# Mutating a nanobody against YhcF

Our target is YhcF, a GntR-family DNA-binding transcriptional regulator from the Terrabacteria group.

Target sequence: MLDLDGDLPIYQQIRDQVVAAIATGELAAGDALPSTRQLGADLAINFHTVSKAYDLLRSEGLIRINRKSGAVVRRDPNSGPVEAGIVDGWRIRLRALLAEAVAHGMSEADIRSHVESESRELRTTERAPR

Starting nanobody, numbered sequentially along the chain: QVQLQESGGGLVQAGGSLRLSCKASGIISSIAFTTWYRQAPGKERELVALISSDGNTSTVDSVKGRFTISRDNVQNTVYLEMNNLKPEDTAVYYCNALILKGGEQYWGQGTQVTVSS

The predicted pose of the binder on its target:
């Protein structure tokens, strides 16, 4: 078994990549993700590591996991209003990020500028073709 | 439809350095991970390092501290900086791009790295 040592655990990287793909429209509600075994084989990692990433995504409401159909994207930016409870959880994580930025000395203006820039890059104007 | 082209391989003495390049073209915005693999004669292909589209990286223990993966988003090129090379690093190095939707993978043709003792 390969033991990958990086700055960010691989299960977190997988989770983040799925989230980014949904945000940009590369993955849409109803799209299937690779099975944990397939993605584990593709990345040459233990499939339990992929399972950990998918469990995070499921707990965050972004995918659903079915024993027969596997992992499927549950919602995307075009799936309607944010579901109840999601904003509260998101705000907790946002506060942690803001605290980190302030602790490192970022000004309010810098924080706002970066948020505007990053949000613009994630803005979905349309889905990936087909 | 992603095309990958590796370059930068060659012959180097132990202790030397090389930088491999993996230039991507086509529909590259969908790439979730770019990974360097290597395959020594008679051995199975093994993962060496990977970089996510967000820029986060992972490297295997055997090359940690010696190899660094990085990306230039302007040139759409992923690099593998290899330092303090050892004969054990001799292999064909392959670049791989993985797309999450459908689990599609694209491979380069490989570049030979030979480290003489």
């Amino acid at each position: 078994m390969l033991d990958l040592d990086g700055d960010l655990p691989i299960y977190q990287q997988i989770r983040d990549q799925v989230v980014a793909a949904i945000a940009t429209g590369e993955l849409a509600a109803g799209d299937a993700l690779p099975s944990t075994r397939q993605l584990g084989a593709d990345l040459a990692i233990n499939f339990h590591t992929v399972s950990k990433a998918y469990d995070l995504l499921r707990s965050e409401g972004l995918i659903r996991i079915n024993r027969k159909s596997g992992a499927v994207v549950r919602r995307d930016p075009n799936s309607g209003p944010v579901e109840a409870g999601i904003v509260d959880g998101w705000r907790i994580r946002l506060r942690a990020l803001l605290a980190e930025a302030v602790a490192h000395g970022m000004s309010e203006a810098d924080i706002r500028s970066h948020v505007e820039s990053e949000s613009r890059e994630l803005r979905t104007t349309e889905r990936a073709p087909r | 439809q992603v095309q990958l082209q590796e370059s930068g391989g060659g012959l180097v003495q132990a202790g030397g350095s090389l930088r491999l390049s993996c230039k991507a073209s086509g529909i590259i915005s969908s790439i979730a991970f770019t990974t360097w693999y290597r395959q020594a004669p008679g051995k199975e292909r093994e993962l060496v390092a990977l970089i996510s589209s967000d820029g986060n990286t992972s490297t295997v223990d055997s090359v940690k501290g010696r190899f660094t993966i990085s990306r230039d988003n302007v040139q759409n090129t992923v690099y593998l900086e290899m330092n303090n090379l050892k004969p054990e690093d001799t292999a064909v190095y392959y670049c791989n791009a993985l797309i999450l939707k459908g689990g599609e993978q694209y491979w380069g043709q490989g570049t030979q790295v030979t480290v003489s003792s």

Every structure here, and every verdict on whether a mutation helps binding, hurts it or leaves it alone, is computed rather than measured.

## Phe33→Ile and Ser58→Arg

We begin with a pair. In the binder's CDR1, Phe33 rests against target Gln13, Ile14, Gln17 and Leu43, while in CDR2, Ser58 hydrogen-bonds to that same Gln13.

The pair is predicted to be damaging, so the starting design remains our template, the best so far. No reliable pose emerges, and we cannot divide the blame.

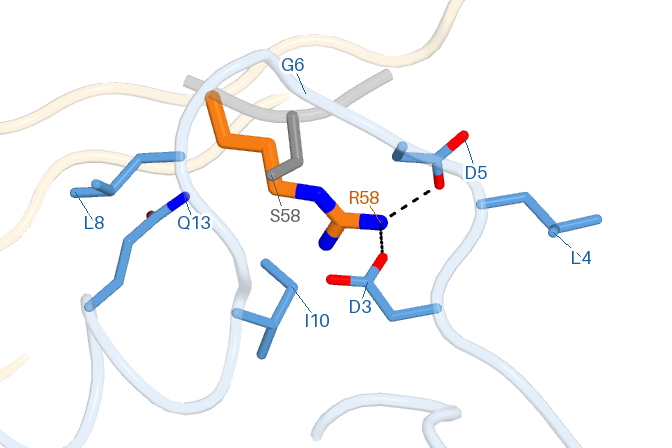
Ser58→Arg, with the old side chain gray, the new one orange, and target residues including Leu8, Ile10 and Gln13 blue. Here and below, any dashes link polar atoms that lie close in one sampled model; the discussion ignores those that don't recur across predictions.

## Ser30→Arg

Next, take Ser30 in CDR1, which only grazes target Glu26.

Arginine is predicted to be advantageous, and this variant becomes the template. Arg30 lies against Glu26 and forms a salt bridge with it, so the gain could come from added contact, opposite charge or both.

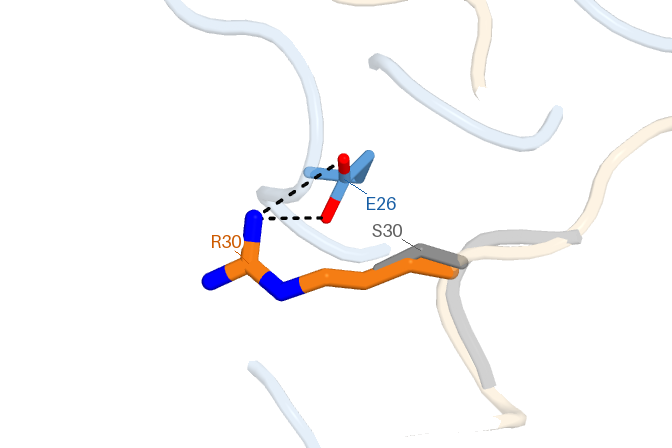
Ser30→Arg beside target Glu26.

## Ser52→Asp

Over in CDR2, Ser52 sits against Gln17, on a target helix.

This mutation is predicted to be advantageous, and we carry it forward. Asp52 touches the same glutamine. Elsewhere, binder Asp54 is no longer close to the like-charged target Asp16, although Arg30 loses its salt bridge and binder Lys101 stops packing against target Asp31. Reduced repulsion may help, but the contacts offer no clear explanation.

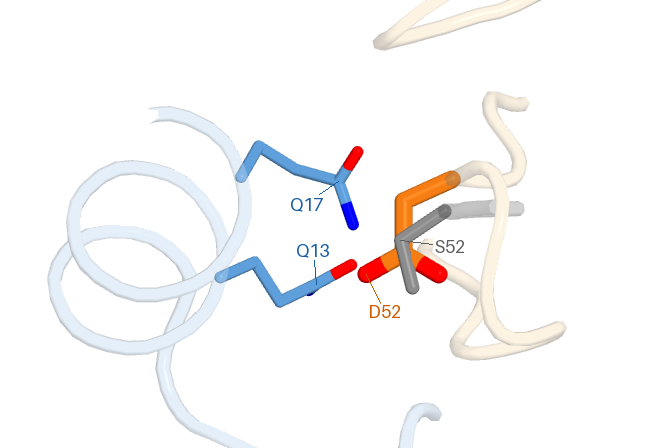
Ser52→Asp with target Gln13 and Gln17.

## Leu100→Val

Now to CDR3, where Leu100 leans on target Gln17 and Val18.

Valine is predicted to be damaging, so leucine stays. Val100 merely brushes those two residues and target Leu27, Leu33 and Pro34. It is probably too short to fill the site, and the return of Arg30's salt bridge does not compensate.

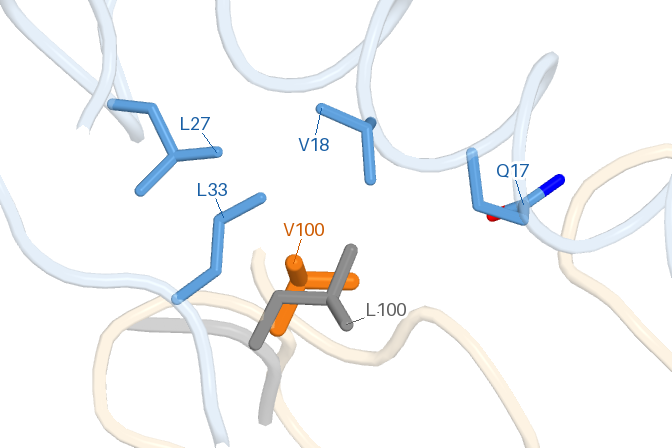
Leu100→Val among target Gln17, Val18, Leu27 and Leu33.

## Gly26→Gln and Phe33→Asp

Both mutations fall in CDR1. Gly26 has no lasting contact, while Phe33 meets target Gln13, Ile14, Gln17 and Leu43.

This variant is predicted to be severely damaging, and the template stands. The binder cannot be placed with confidence. Swapping an aromatic ring for a charge beside hydrophobic residues is a plausible cause, though neither mutation is tested alone.

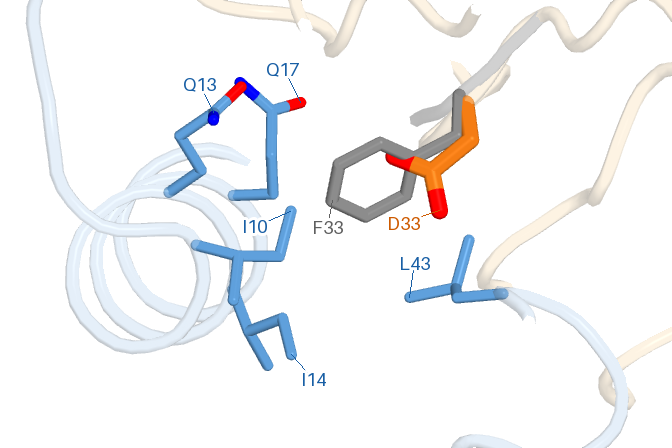
Phe33→Asp, overlaid on the template's pose, with target Ile10, Gln13, Ile14, Gln17 and Leu43.

## Gly26→Arg

What happens if only Gly26, with no steady partner on the target, changes?

Arginine here is predicted to be damaging, and we leave it behind. It does form a salt bridge with target Glu26, and binder Arg30 and Ser53 gain contacts. But binder Ala32, Phe33 and Leu50 lose their packing against target Gln17, Gln13 and Ile10, respectively. The new interactions seem to cost more valuable ones.

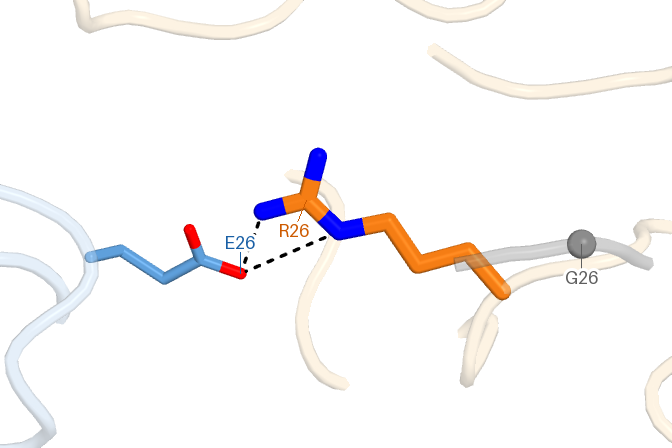
Gly26→Arg near target Glu26, with the template overlaid on the variant's pose.

## Ser53→Gly and Ser58→Asn

Back in CDR2, Ser53 hydrogen-bonds to target Gln17, while Ser58 touches target Leu4 and hydrogen-bonds to Gln13.

Together these mutations are predicted to be advantageous, giving us a new template. The pose shifts, and Gly53 uses its backbone to bond with Gln17 and the backbone of target Arg130. Asn58 keeps the Gln13 bond, adds one to the backbone of target Leu8, and nestles against target Asp7 and Ile10. Binder Asp52 and Asn56 also bond to Gln13, and Arg30 recovers its salt bridge. This richer polar network probably explains the gain, but the credit belongs to the pair.

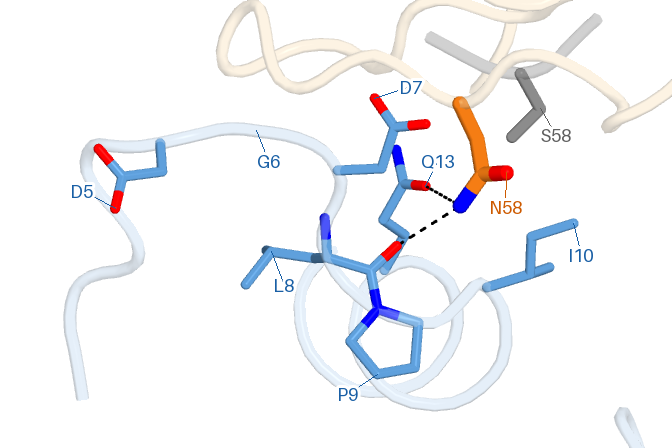
Ser58→Asn with target residues including Asp7, Leu8, Ile10 and Gln13.

## Arg30→Val

Let's revisit Arg30 in CDR1, which meets target Glu26 through both packing and a salt bridge.

Valine is predicted to be tolerated, and without a gain the template keeps arginine. Val30 still touches Glu26, and binder Leu47 picks up target Leu43. That suggests contact matters more than charge at this position.

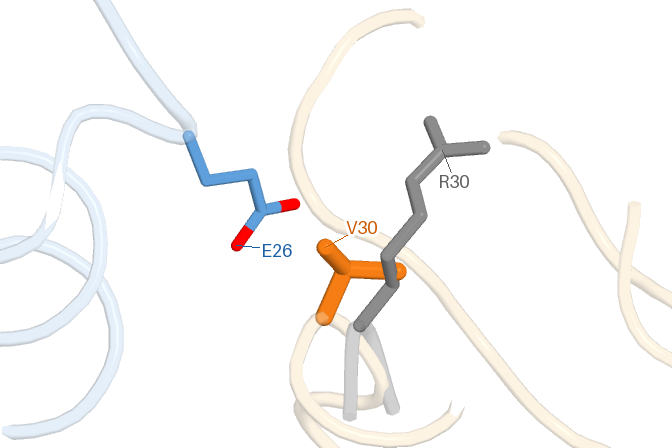
Arg30→Val beside target Glu26.

## Lys101→Arg

In CDR3, Lys101 lies along target Leu27 and makes a salt bridge with target Asp31.

The swap is predicted to be neutral, so we retain lysine. Arg101 keeps the Leu27 contact and pairs with target Glu26 instead, while also touching the positively charged target Arg130. Trading one acidic partner for another appears to come out even.

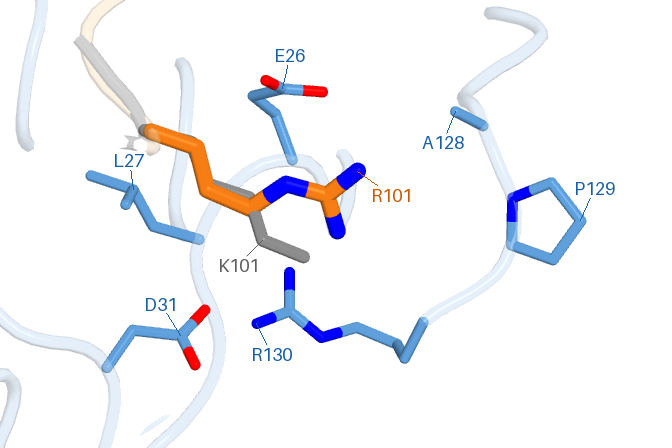
Lys101→Arg with target residues including Glu26, Leu27, Asp31 and Arg130.

## Gly53→Asp

Recall that Gly53 in CDR2 bonds through its backbone to target Gln17 and Arg130.

Aspartate is predicted to be tolerated, leaving the template unchanged. Asp53 only skims those partners, but binder Arg30 exchanges its packing against target Glu26 for hydrogen bonds to Gln17 and contact with target Ala20. That rearrangement may offset the loss.

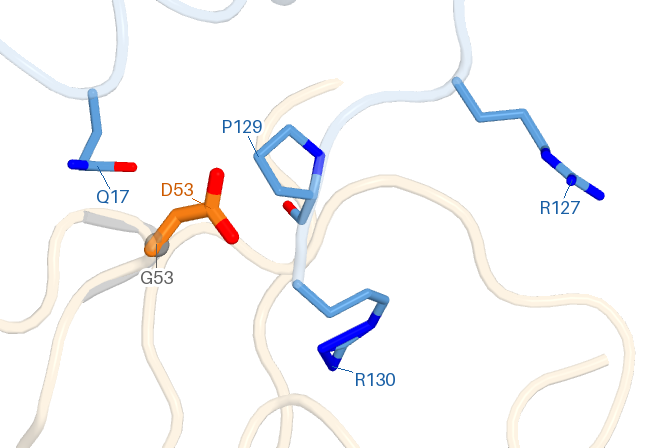
Gly53→Asp with target Gln17, Arg127, Pro129 and Arg130.

## Lys101→Pro

We return to Lys101, the CDR3 partner of target Leu27 and Asp31.

The prediction is that proline is damaging, and we discard it. Pro101 still touches Leu27, but the Asp31 salt bridge disappears, as does Arg30's with target Glu26. Since arginine is tolerated here, the missing positive charge is a likely cause, though proline may also constrain the loop.

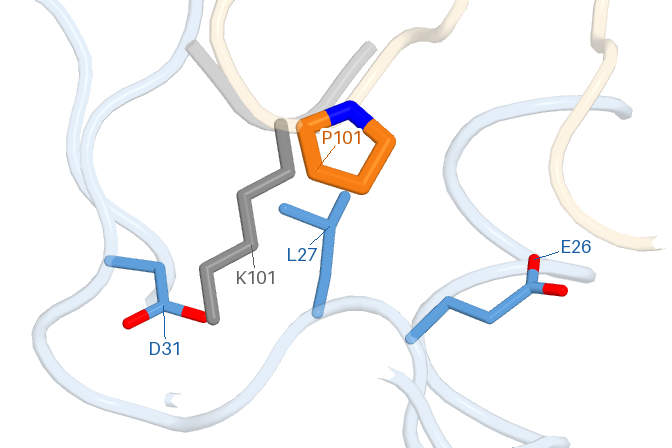
Lys101→Pro with target Glu26, Leu27 and Asp31.

## Asp54→Ser

Asp54, in CDR2, has a hydrogen bond to target Gln17 and a salt bridge to target Arg127.

Serine is predicted to be tolerated, though it is not carried forward. It preserves the hydrogen bond without the salt bridge, and binder Leu98 loses touch with target Leu43. The charge pair therefore looks dispensable.

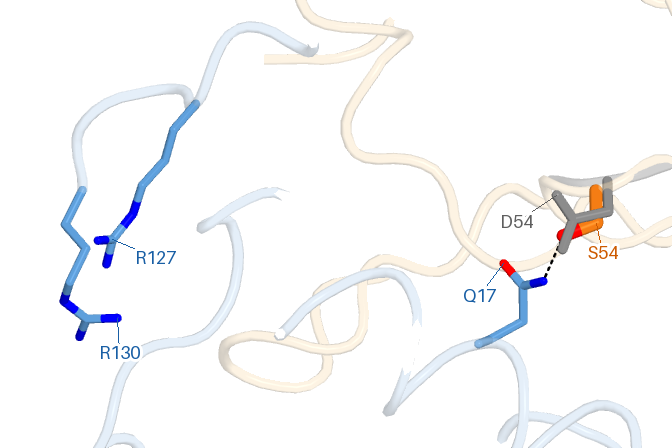
Asp54→Ser with target Gln17, Arg127 and Arg130.

## Leu100→Ser

Now consider a small polar residue in place of Leu100, CDR3's contact with target Gln17 and Val18.

This is predicted to be severely damaging, and the template keeps leucine. We get no trustworthy pose to inspect. Taken with valine, the result suggests that this site needs both hydrophobic character and reach.

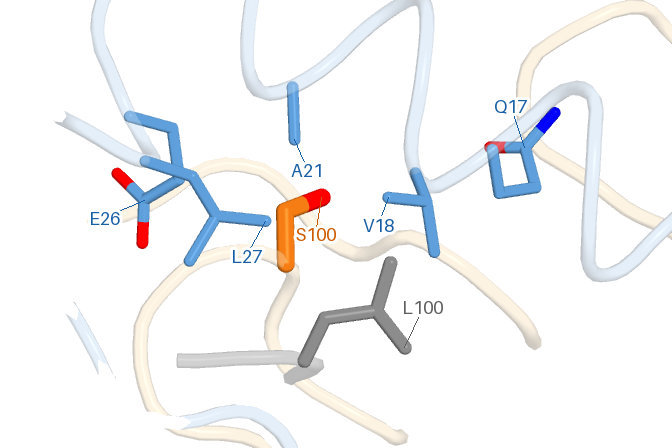
Leu100→Ser, overlaid on the template's pose, with target Gln17, Val18, Ala21, Glu26 and Leu27.

## Asn56→Tyr and Glu104→Lys

Asn56 in CDR2 touches target Leu8 and Gln13, bonding to the latter through its backbone. Glu104 in CDR3 has no consistent target contact.

The combination is predicted to be neutral, so we adopt neither mutation. Tyr56 reproduces the old contacts and Lys104 finds no steady partner, while Arg30's salt bridge and binder Leu98's contact with target Leu43 drop away. A backbone bond can survive a side-chain swap, which may explain the tolerance.

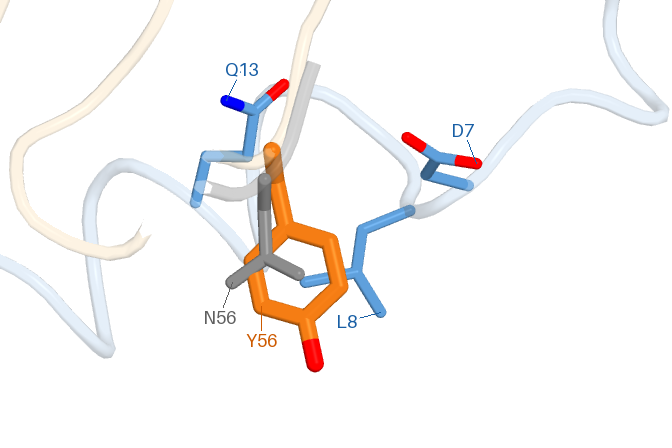
Asn56→Tyr with target Asp7, Leu8 and Gln13.

## Asp52→Thr and Asn58→Val

Both of these CDR2 residues hydrogen-bond to target Gln13. Asp52 also touches target Gln17, while Asn58 engages target Asp7, Ile10 and the Leu8 backbone.

Replacing them is predicted to be severely damaging, and the template holds. In a shifted pose, Thr52 retains only Gln17 and Val58 touches only target Leu4. Binder Phe33 and Asn56 lose contacts too, despite gains at binder Ile27 and Arg30. The network around Gln13 seems to unravel, though we cannot separate the two mutations.

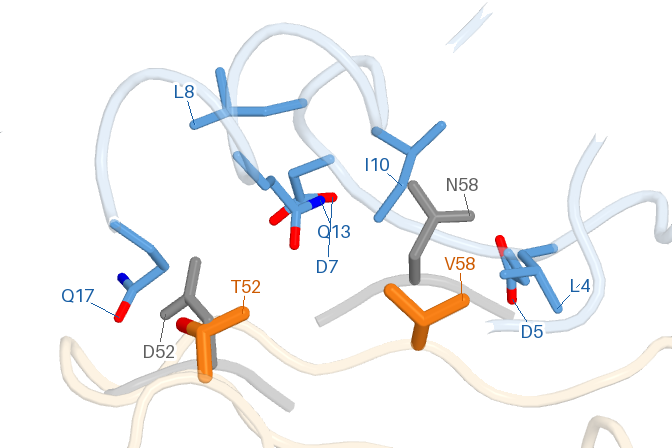
Asp52→Thr and Asn58→Val with target residues including Leu4, Asp7, Leu8, Ile10, Gln13 and Gln17.

## Ser30→Arg, Ser52→Asp, Ser53→Gly and Ser58→Asn

These four mutations make up our best design. Together they are predicted to be strongly advantageous over the start, with a confidently modelled interface.

Final sequence: QVQLQESGGGLVQAGGSLRLSCKASGIISRIAFTTWYRQAPGKERELVALIDGDGNTNTVDSVKGRFTISRDNVQNTVYLEMNNLKPEDTAVYYCNALILKGGEQYWGQGTQVTVSS

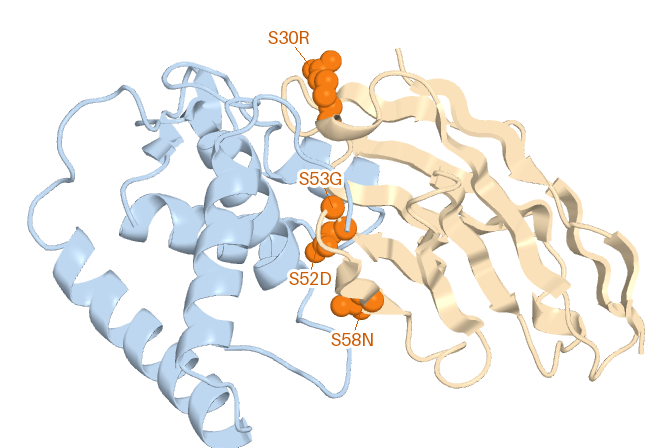
The whole final complex, with the target pale blue, the binder pale orange and the side chains that differ from the start as orange spheres.

So what does this target want? The predictions favor large hydrophobic side chains against its helices: leucine at binder position 100, on target Gln17 and Val18, and probably phenylalanine at 33, which is only mutated in pairs. They also favor a CDR2 that hydrogen-bonds to target Gln13, Gln17 and the Leu8 backbone, using Asp52 and the Gly53 and Asn58 combination.

At binder position 101, they favor lysine or arginine near an acidic partner, and at 30, a side chain that packs against target Glu26, charged or not. Binder positions 53, 54, 56 and 104 show some latitude.

They argue against shrinking Leu100, putting proline at 101, or replacing Asp52 and Asn58 together with less polar residues. And as binder Arg26 suggests, a new salt bridge is expected to be a poor bargain when it costs packing in the middle of the interface.